# Substitutions at the interface between a nanobody and a restriction endonuclease

The starting design was a 120-residue nanobody (VHH), modelled with all three CDRs and part of its framework against a restriction endonuclease from Chloroflexota. All structures, and the binding outcomes judged from them, were computed rather than measured.

Target sequence: MKNTSPSLRYFGAFPDAFIEHIHQLIAIGYVDALPRIKVNDKKANEEPSITGFIITALTNRKMSLTPSPRWIMRYSFHDNFPVEHDGRIGSDRLMPDIIIEISDIGLPQFIIESKRLLKGQSTAGNYTGSEGMGCFIDGRYAGRYSEAGMLGYVQSDSIEVWAKKVREKIDKSSDELNLAIPQQTVNFHPQIQHEWVSIHKRMTSEGRSIKIYHILLDCIV

Starting binder sequence: QVQLQESGGGLVQAGGSLRLSCAASGSTLSRYNMGWYRQAPGKEREFVAGILTDGLTLYADSVKGRFTISRDNDTVYLQMNSLKPEDTAVYYCAAYLKEKGRRGGPYAYWGQGTQVTVSS

Computed backbone of the complex, before any changes:
Amino acid sequence: MKNTSPSLRYFGAFPDAFIEHIHQLIAIGYVDALPRIKVNDKKANEEPSITGFIITALTNRKMSLTPSPRWIMRYSFHDNFPVEHDGRIGSDRLMPDIIIEISDIGLPQFIIESKRLLKGQSTAGNYTGSEGMGCFIDGRYAGRYSEAGMLGYVQSDSIEVWAKKVREKIDKSSDELNLAIPQQTVNFHPQIQHEWVSIHKRMTSEGRSIKIYHILLDCIV
Amino acid sequence: QVQLQESGGGLVQAGGSLRLSCAASGSTLSRYNMGWYRQAPGKEREFVAGILTDGLTLYADSVKGRFTISRDNDTVYLQMNSLKPEDTAVYYCAAYLKEKGRRGGPYAYWGQGTQVTVSS
């Protein structure tokens, strides 16, 4: 019997330089967006608002008369952009929180999910759960790639407290997340107070691995 | 159950190279995600490099571009180039199980370690 469905191309990993640019772009967008992030306003403090402030900041840099850094011109930035996957169309399409891609034709997309980290409102379980890291583990997002990002907006306590909570939750949920090796601290950018990597075997029929870059941002008002 | 043995350590001049190997007694490593760690005197054990069963790799920032982890069915290797005195440590390999360890995360079997000394 012949398979009539087209196979989706698997792209795998991103070049190292691309990953370094992703971290720089998040740092740039975050720093530029600080005046809007650090406002005591319930609507501005919502996760989609902070995501939008960061993407708008990056877009403004790209559209300025003197883009800085100049290589930003190679990238396109999207928040809450629908993607087709597994026959989902129209309003059923999945909407990753952030997509960063090279603007040239046919280049890969880097997908980032974002979560608030706020005592009493948003927990480490929300970050690791089905609408956070689970999107990558079950193959809903970034199924054609071996790398993706998680962005944590820390809104209470401290970066250090939440990094510990989240990393401990990942370790305790190792079976559910299919964690492949111990989590590793990394340092791609000095403006990012805490970042690390986790690697998981996906719970899909292909069983491919995914490397998740975790970035916590200080969004405490 | 898995008993790991590192080899290939020694004394080398700065800028030199060494290749470490890690093998299991009487078994293969093909089904394990593997890692290399190191521990210098008075410091905590730190991650160096990891390699999954599907070949996906991860490197510590301090060794990226200089060290290469690789594997075959029986052995995991760490090629260390452009060595610096700061790389001086006991190097350990680890094999990870699917089962969760006591503190969470994957449980690891550890080797005995091999000394790497880089002179200036």
């Amino acid at each position: 019997m012949k398979n009539t469905s087209p196979s989706l191309r698997y792209f795998g990993a991103f070049p190292d330089a691309f990953i370094e640019h992703i971290h720089q772009l998040i740092a740039i967008g975050y720093v530029d967006a600080l005046p809007r992030i650090k406002v005591n306003d319930k609507k501005a403090n919502e996760e989609p608002s902070i995501t939008g402030f960061i993407i708008t900041a990056l877009t403004n840099r790209k559209m300025s008369l003197t883009p800085s850094p100049r290589w930003i011109m190679r990238y396109s930035f999207h928040d809450n952009f629908p993607v087709e996957h597994d026959g989902r169309i129209g309003s059923d399409r999945l909407m990753p929180d952030i997509i960063i891609e090279i603007s040239d034709i046919g280049l890969p997309q880097f997908i980032i999910e974002s979560k608030r980290l706020l005592k009493g409102q948003s927990t480490a379980g929300n970050y690791t759960g089905s609408e956070g890291m689970g999107c990558f583990i079950d193959g809903r997002y970034a199924g054609r790639y071996s790398e993706a990002g998680m962005l944590g907006y820390v809104q209470s306590d401290s970066i250090e407290v939440w990094a510990k909570k989240v990393r401990e939750k990942i370790d305790k949920s190792s079976d559910e997340l299919n964690l492949a090796i111990p989590q590793q601290t990394v340092n791609f950018h000095p403006q990012i107070q805490h970042e690390w990597v986790s690697i998981h075997k996906r719970m899909t029929s292909e069983g491919r691995s995914i490397k998740i870059y975790h970035i916590l941002l200080d969004c405490i008002v | 159950q898995v008993q790991l043995q590192e080899s290939g350590g020694g004394l080398v001049q700065a800028g030199g190279s060494l290749r470490l190997s890690c093998a299991a007694s009487g078994s293969t490593l093909s089904r394990y995600n593997m890692g290399w760690y190191r521990q210098a005197p008075g410091k905590e054990r730190e991650f160096v490099a990891g390699i999954l069963t599907d070949g996906l790799t991860l490197y510590a920032d301090s060794v990226k571009g200089r060290f290469t982890i690789s594997r075959d069915n029986d052995t995991v290797y760490l090629q260390m180039n452009s060595l610096k005195p700061e790389d001086t440590a006991v190097y350990y390999c680890a094999a990870y199980l699917k089962e969760k360890g006591r503190r969470g995360g994957p449980y690891a079997y550890w080797g005995q370690g091999t000394q790497v000394t880089v002179s200036s």

Residues are numbered sequentially along each chain, not by an antibody scheme.

CDR2 lay across target Ile199, a strand residue contacted by binder Leu52, Leu56 and Leu58. Beside these leucines, binder Asp54 and the Thr57 backbone hydrogen-bonded to target Ser209 and Lys211, respectively. In CDR1, Asn33 bonded to the backbone of target Ala180. In CDR3, Tyr96 and Pro106 covered target Leu179, Ile181 and Pro182, while Lys100 and Gly105 met the stretch from target Asp171 to Asp175. Framework residues Phe47, Asp61 and Lys64 reached target Gln184, Asn187 and Asp16, respectively.

Each trial was compared with the baseline, meaning the best design up to that point.

## CDR2 and the edge of CDR3

In trial 1, D54N was predicted to be a strongly affinity-reducing change. Binder Asp54 had hydrogen-bonded to both the backbone and the side chain of target Ser209, whereas the variant could not be placed reliably on the target. Asparagine has nearly the same shape but lacks the charge and exchanges an acceptor oxygen for a donor group, so the site probably depended on the carboxylate.

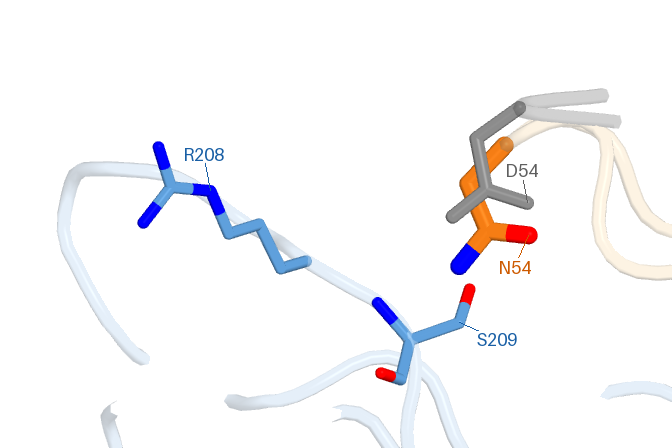
D54N near target Arg208 and Ser209, with the variant laid onto the earlier design's pose (old side chain gray, new side chain orange, target residues blue). Only one of the repeated predictions is pictured each time, with dashes for its possible hydrogen bonds; the text counts only contacts that most of the models share.

For trial 2, our calculations indicated that L56F strongly disfavored complex formation. Binder Leu56 had rested against target Ile199 and Ser209, and no dependable binding mode emerged with phenylalanine. Because both side chains are hydrophobic, the likelier difficulty was the broad, rigid ring.

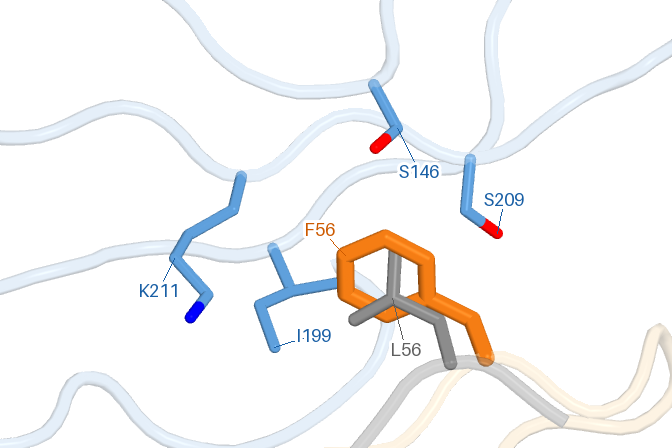
L56F with target Ser146, Ile199, Ser209 and Lys211.

Taken alone, G104H in trial 3 was expected to make the nanobody bind less tightly than the baseline. In CDR3, Gly104 had only grazed target Asp171 and Lys172, and histidine merely brushed Asp171. The binder Gly101 backbone gained a hydrogen bond to target Asp175, but binder Gly105 lost its backbone bond to target Asp171, and binder Lys64 lost its salt bridge to target Asp16. Replacing a flexible glycine may have reshaped the loop.

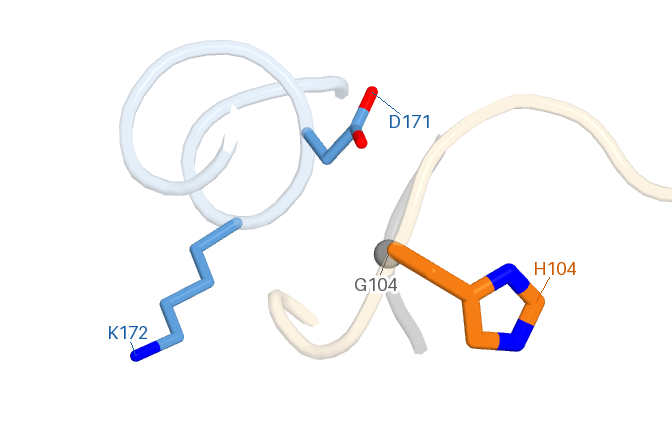
G104H with target Asp171 and Lys172.

## CDR1 position 33 and CDR2 position 58

In trial 4, the N33V/L58I pair greatly reduced predicted affinity. Binder Asn33 had bonded to the target Ala180 backbone, and binder Leu58 had lain against target Gln184, Val197 and Ile199. The variant's placement was too uncertain to assign contacts. Both substitutions introduced branching next to the backbone, and valine also removed a polar group, but their effects could not be separated.

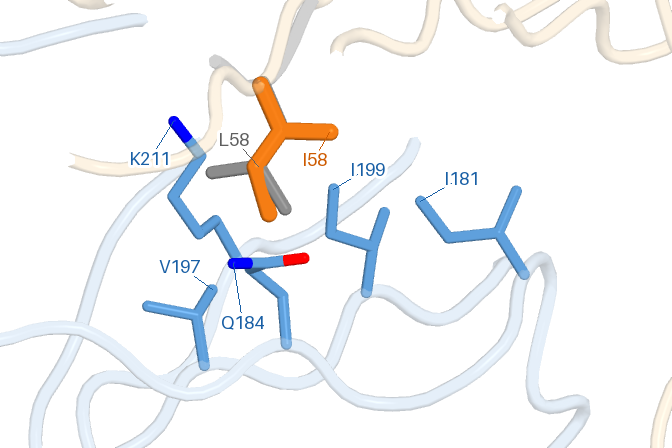
L58I with target Ile181, Gln184, Val197, Ile199 and Lys211.

Trial 5 introduced L58Y. Relative to the baseline, computed affinity was sharply lowered. The fit of binder Leu58 against target Gln184, Val197 and Ile199 gave way to a poorly defined complex. Tyrosine's long, flat, hydroxyl-tipped side chain was plausibly too bulky for this largely aliphatic patch.

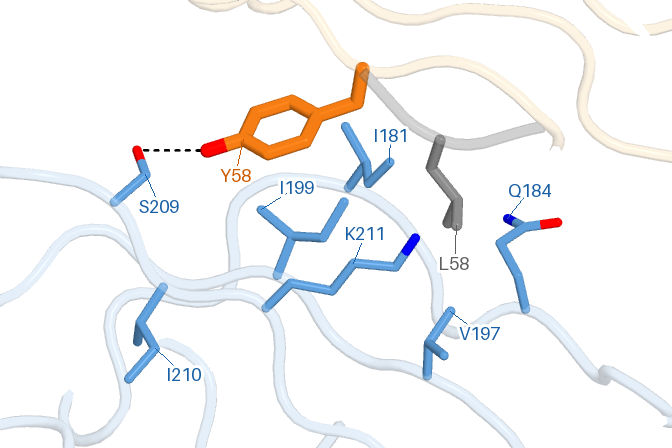
L58Y with target Ile181, Gln184, Val197, Ile199, Ser209, Ile210 and Lys211.

Predicted binding after N33I, in trial 6, was far worse than that of the baseline. Isoleucine's side chain cannot hydrogen-bond as binder Asn33 had to target Ala180, and the variant found no convincing position on the target. This suggested that a branched, nonpolar residue suited the site poorly, which could also account for trial 4.

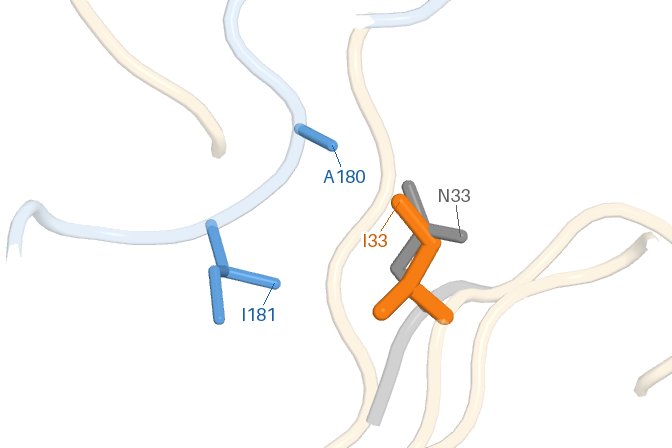
N33I with target Ala180 and Ile181.

In trial 7, L58W/G105Y was computed to be a strongly affinity-reducing change. Binder Leu58 had covered the patch around target Val197, and binder Gly105 had shared a backbone hydrogen bond with target Asp171. No trustworthy arrangement was obtained with the larger residues. Tryptophan may have crowded the patch, or tyrosine may have distorted CDR3, but neither substitution was tested alone.

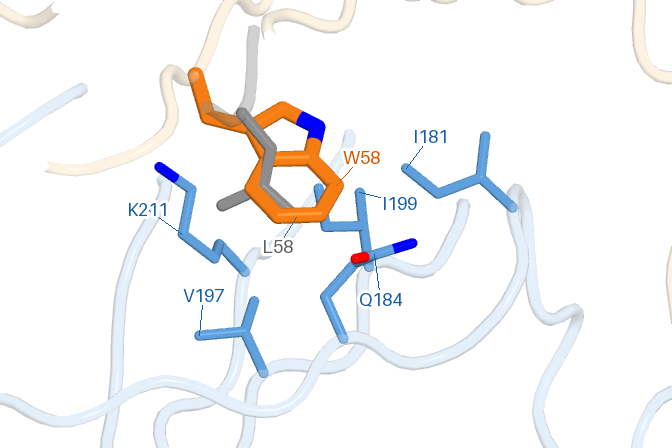
L58W with target Ile181, Gln184, Val197, Ile199 and Lys211.

## The surface around target Ile199 and Lys211

For trial 8, the calculations indicated that T57D was roughly neutral toward complex formation. Binder residue 57 bonded to target Lys211 through its backbone both before and after, which probably explained the tolerance. Elsewhere, binder Leu56 gained contact with target Ile210 and binder Gly101 bonded to target Asp175, while binder Lys64 lost its salt bridge. The starting design remained the baseline.

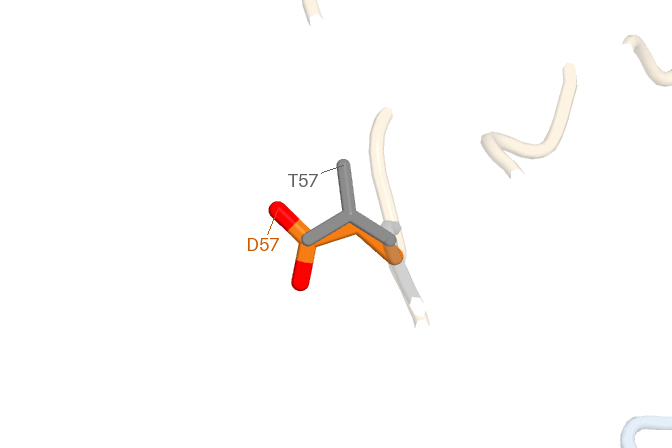
T57D, with no target residue close enough to be drawn.

The L56S variant of trial 9 was expected to bind far less tightly than the baseline. Binder Leu56 had supplied nonpolar surface against target Ile199 and Ser209, and with serine the complex could not be modelled with confidence. Serine was presumably too small and polar. Together with L56F, this pointed to a need for a sizeable but pliable hydrophobic side chain.

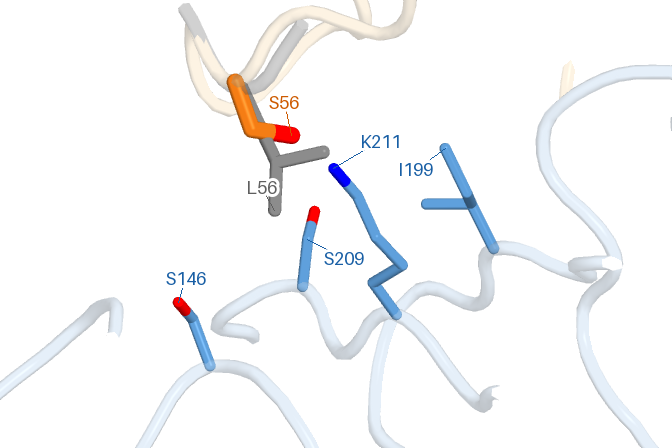
L56S laid onto the earlier design's pose, with target Ser146, Ile199, Ser209 and Lys211.

In trial 10, the N33D substitution enhanced predicted affinity for the target. Binder residue 33 exchanged its hydrogen bond to the target Ala180 backbone for a salt bridge with target Lys201. Binder Leu52, Leu56 and Asp61 also gained contacts with target Lys201, Lys211 and Val186, respectively. The original hydrogen bond thus appeared replaceable: aspartate, unlike isoleucine, kept the position polar and offered a charge complementary to the lysine. This variant became the baseline.

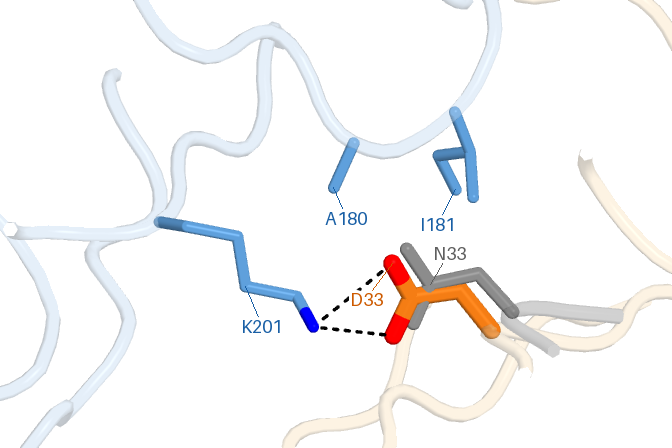
N33D with target Ala180, Ile181 and Lys201.

Trial 11 added L58F. Relative to the new baseline, modelled affinity was greatly lowered. Phenylalanine retained target Ile199 but gave up leucine's contacts with Gln184 and Val197. Binder Leu52 also lost target Ile199, and binder Leu56 and Thr57 lost their interactions with target Lys211. New contacts from binder Tyr37, Asp61 and Lys98 to target Gln184, Phe188 and Ser174, respectively, did not compensate. The ring seemed to displace CDR2, consistent with the other aromatic variants at this position.

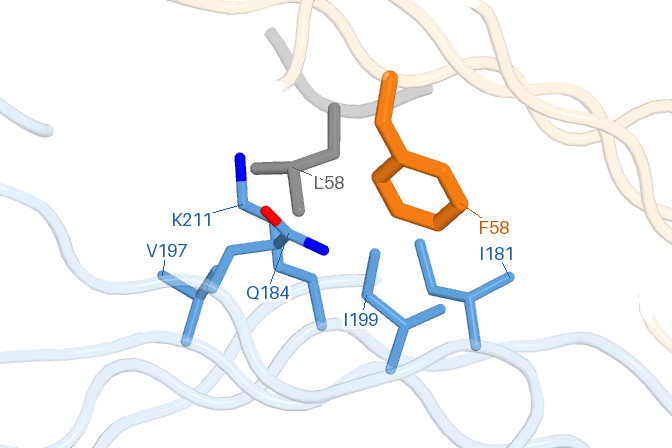
L58F with target Ile181, Gln184, Val197, Ile199 and Lys211.

Predicted binding after L56M/R103P, in trial 12, was better than that of the baseline. In that baseline, binder Leu56 touched target Ser209, Ile210 and Lys211. Methionine kept these contacts and also reached Ser146 and Ile199. In CDR3, Arg103 had only skimmed target Asp171 and Lys172, and proline made no consistent contact. Methionine's flexible, unbranched chain may have followed the surface more closely, and proline may have stiffened the loop, but neither could be credited alone. Both were carried forward with N33D.

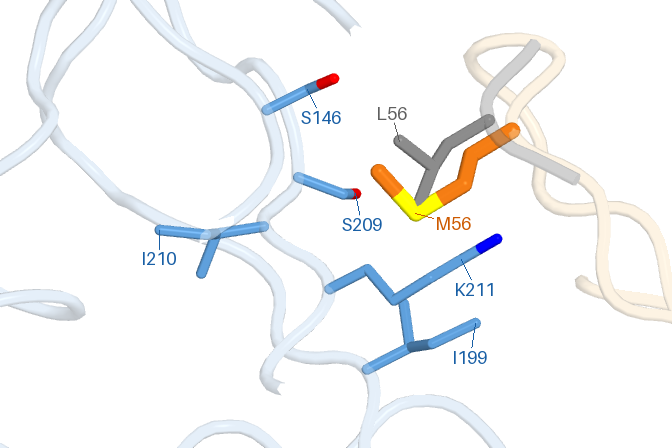
L56M with target Ser146, Ile199, Ser209, Ile210 and Lys211.

## CDR3 against target Ile181 and Pro182

In trial 13, Y96R/G104N was predicted to be a strongly affinity-reducing change. Binder Tyr96 had lain on target Ile181 and Pro182, while binder Gly104 had scarcely met target Asp171. The variant had no well-defined placement. A charged arginine would be a poor partner for those nonpolar residues, although losing the glycine may also have contributed, as in trial 3.

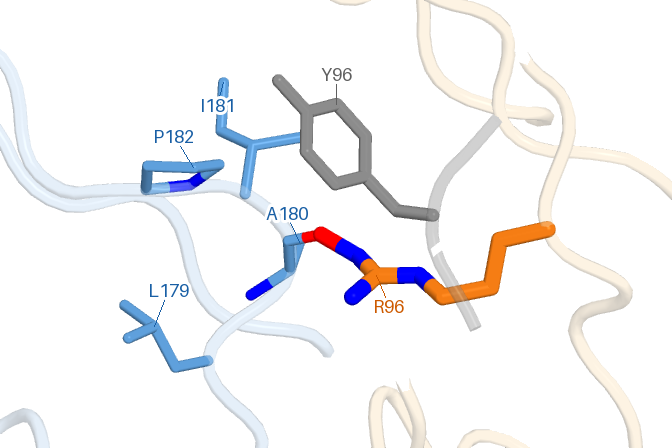
Y96R with target Leu179, Ala180, Ile181 and Pro182.

For trial 14, our calculations indicated that Y96L strongly disfavored complex formation. Leucine preserved the contact with target Ile181 but lost that with Pro182. Aromatic rings often stack well against proline, so hydrophobicity alone was probably insufficient here.

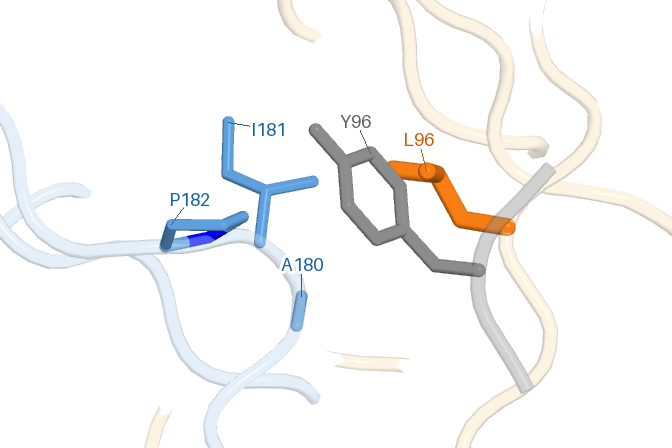
Y96L with target Ala180, Ile181 and Pro182.

## The interface as a whole

The best design was that of trial 12, which carried N33D/L56M/R103P. It was predicted to bind far better than the starting design, and its interface was modelled with confidence.

Final binder sequence: QVQLQESGGGLVQAGGSLRLSCAASGSTLSRYDMGWYRQAPGKEREFVAGILTDGMTLYADSVKGRFTISRDNDTVYLQMNSLKPEDTAVYYCAAYLKEKGRPGGPYAYWGQGTQVTVSS

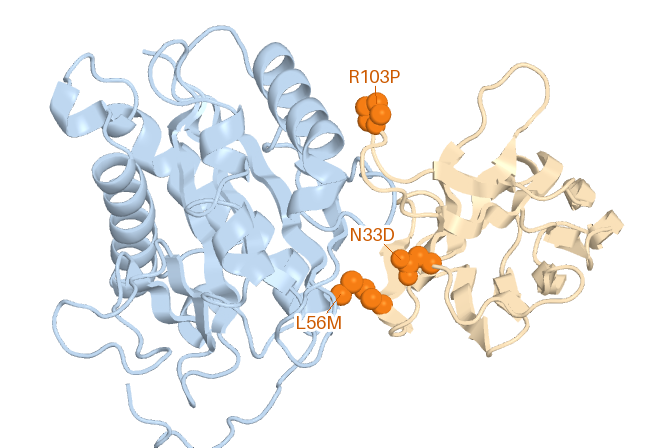
The final complex, with the target pale blue, the binder pale orange and side chains that differ from the start shown as orange spheres.

For this target, the predictions favored an aliphatic CDR2 cluster over target Ile199, made of binder Leu52, Leu58 and a flexible hydrophobic residue such as methionine at 56. They favored carboxylates beside that cluster, with binder Asp33 facing target Lys201 and binder Asp54 facing target Ser209, and an aromatic Tyr96 in CDR3 over target Ile181 and Pro182. Binder position 57 tolerated aspartate, and 103 accommodated proline alongside Met56. The predictions argued against aromatic rings at binder positions 56 and 58, serine at 56, branched nonpolar residues at 33, a neutral amide at 54, histidine in place of Gly104, and loss of the ring at 96.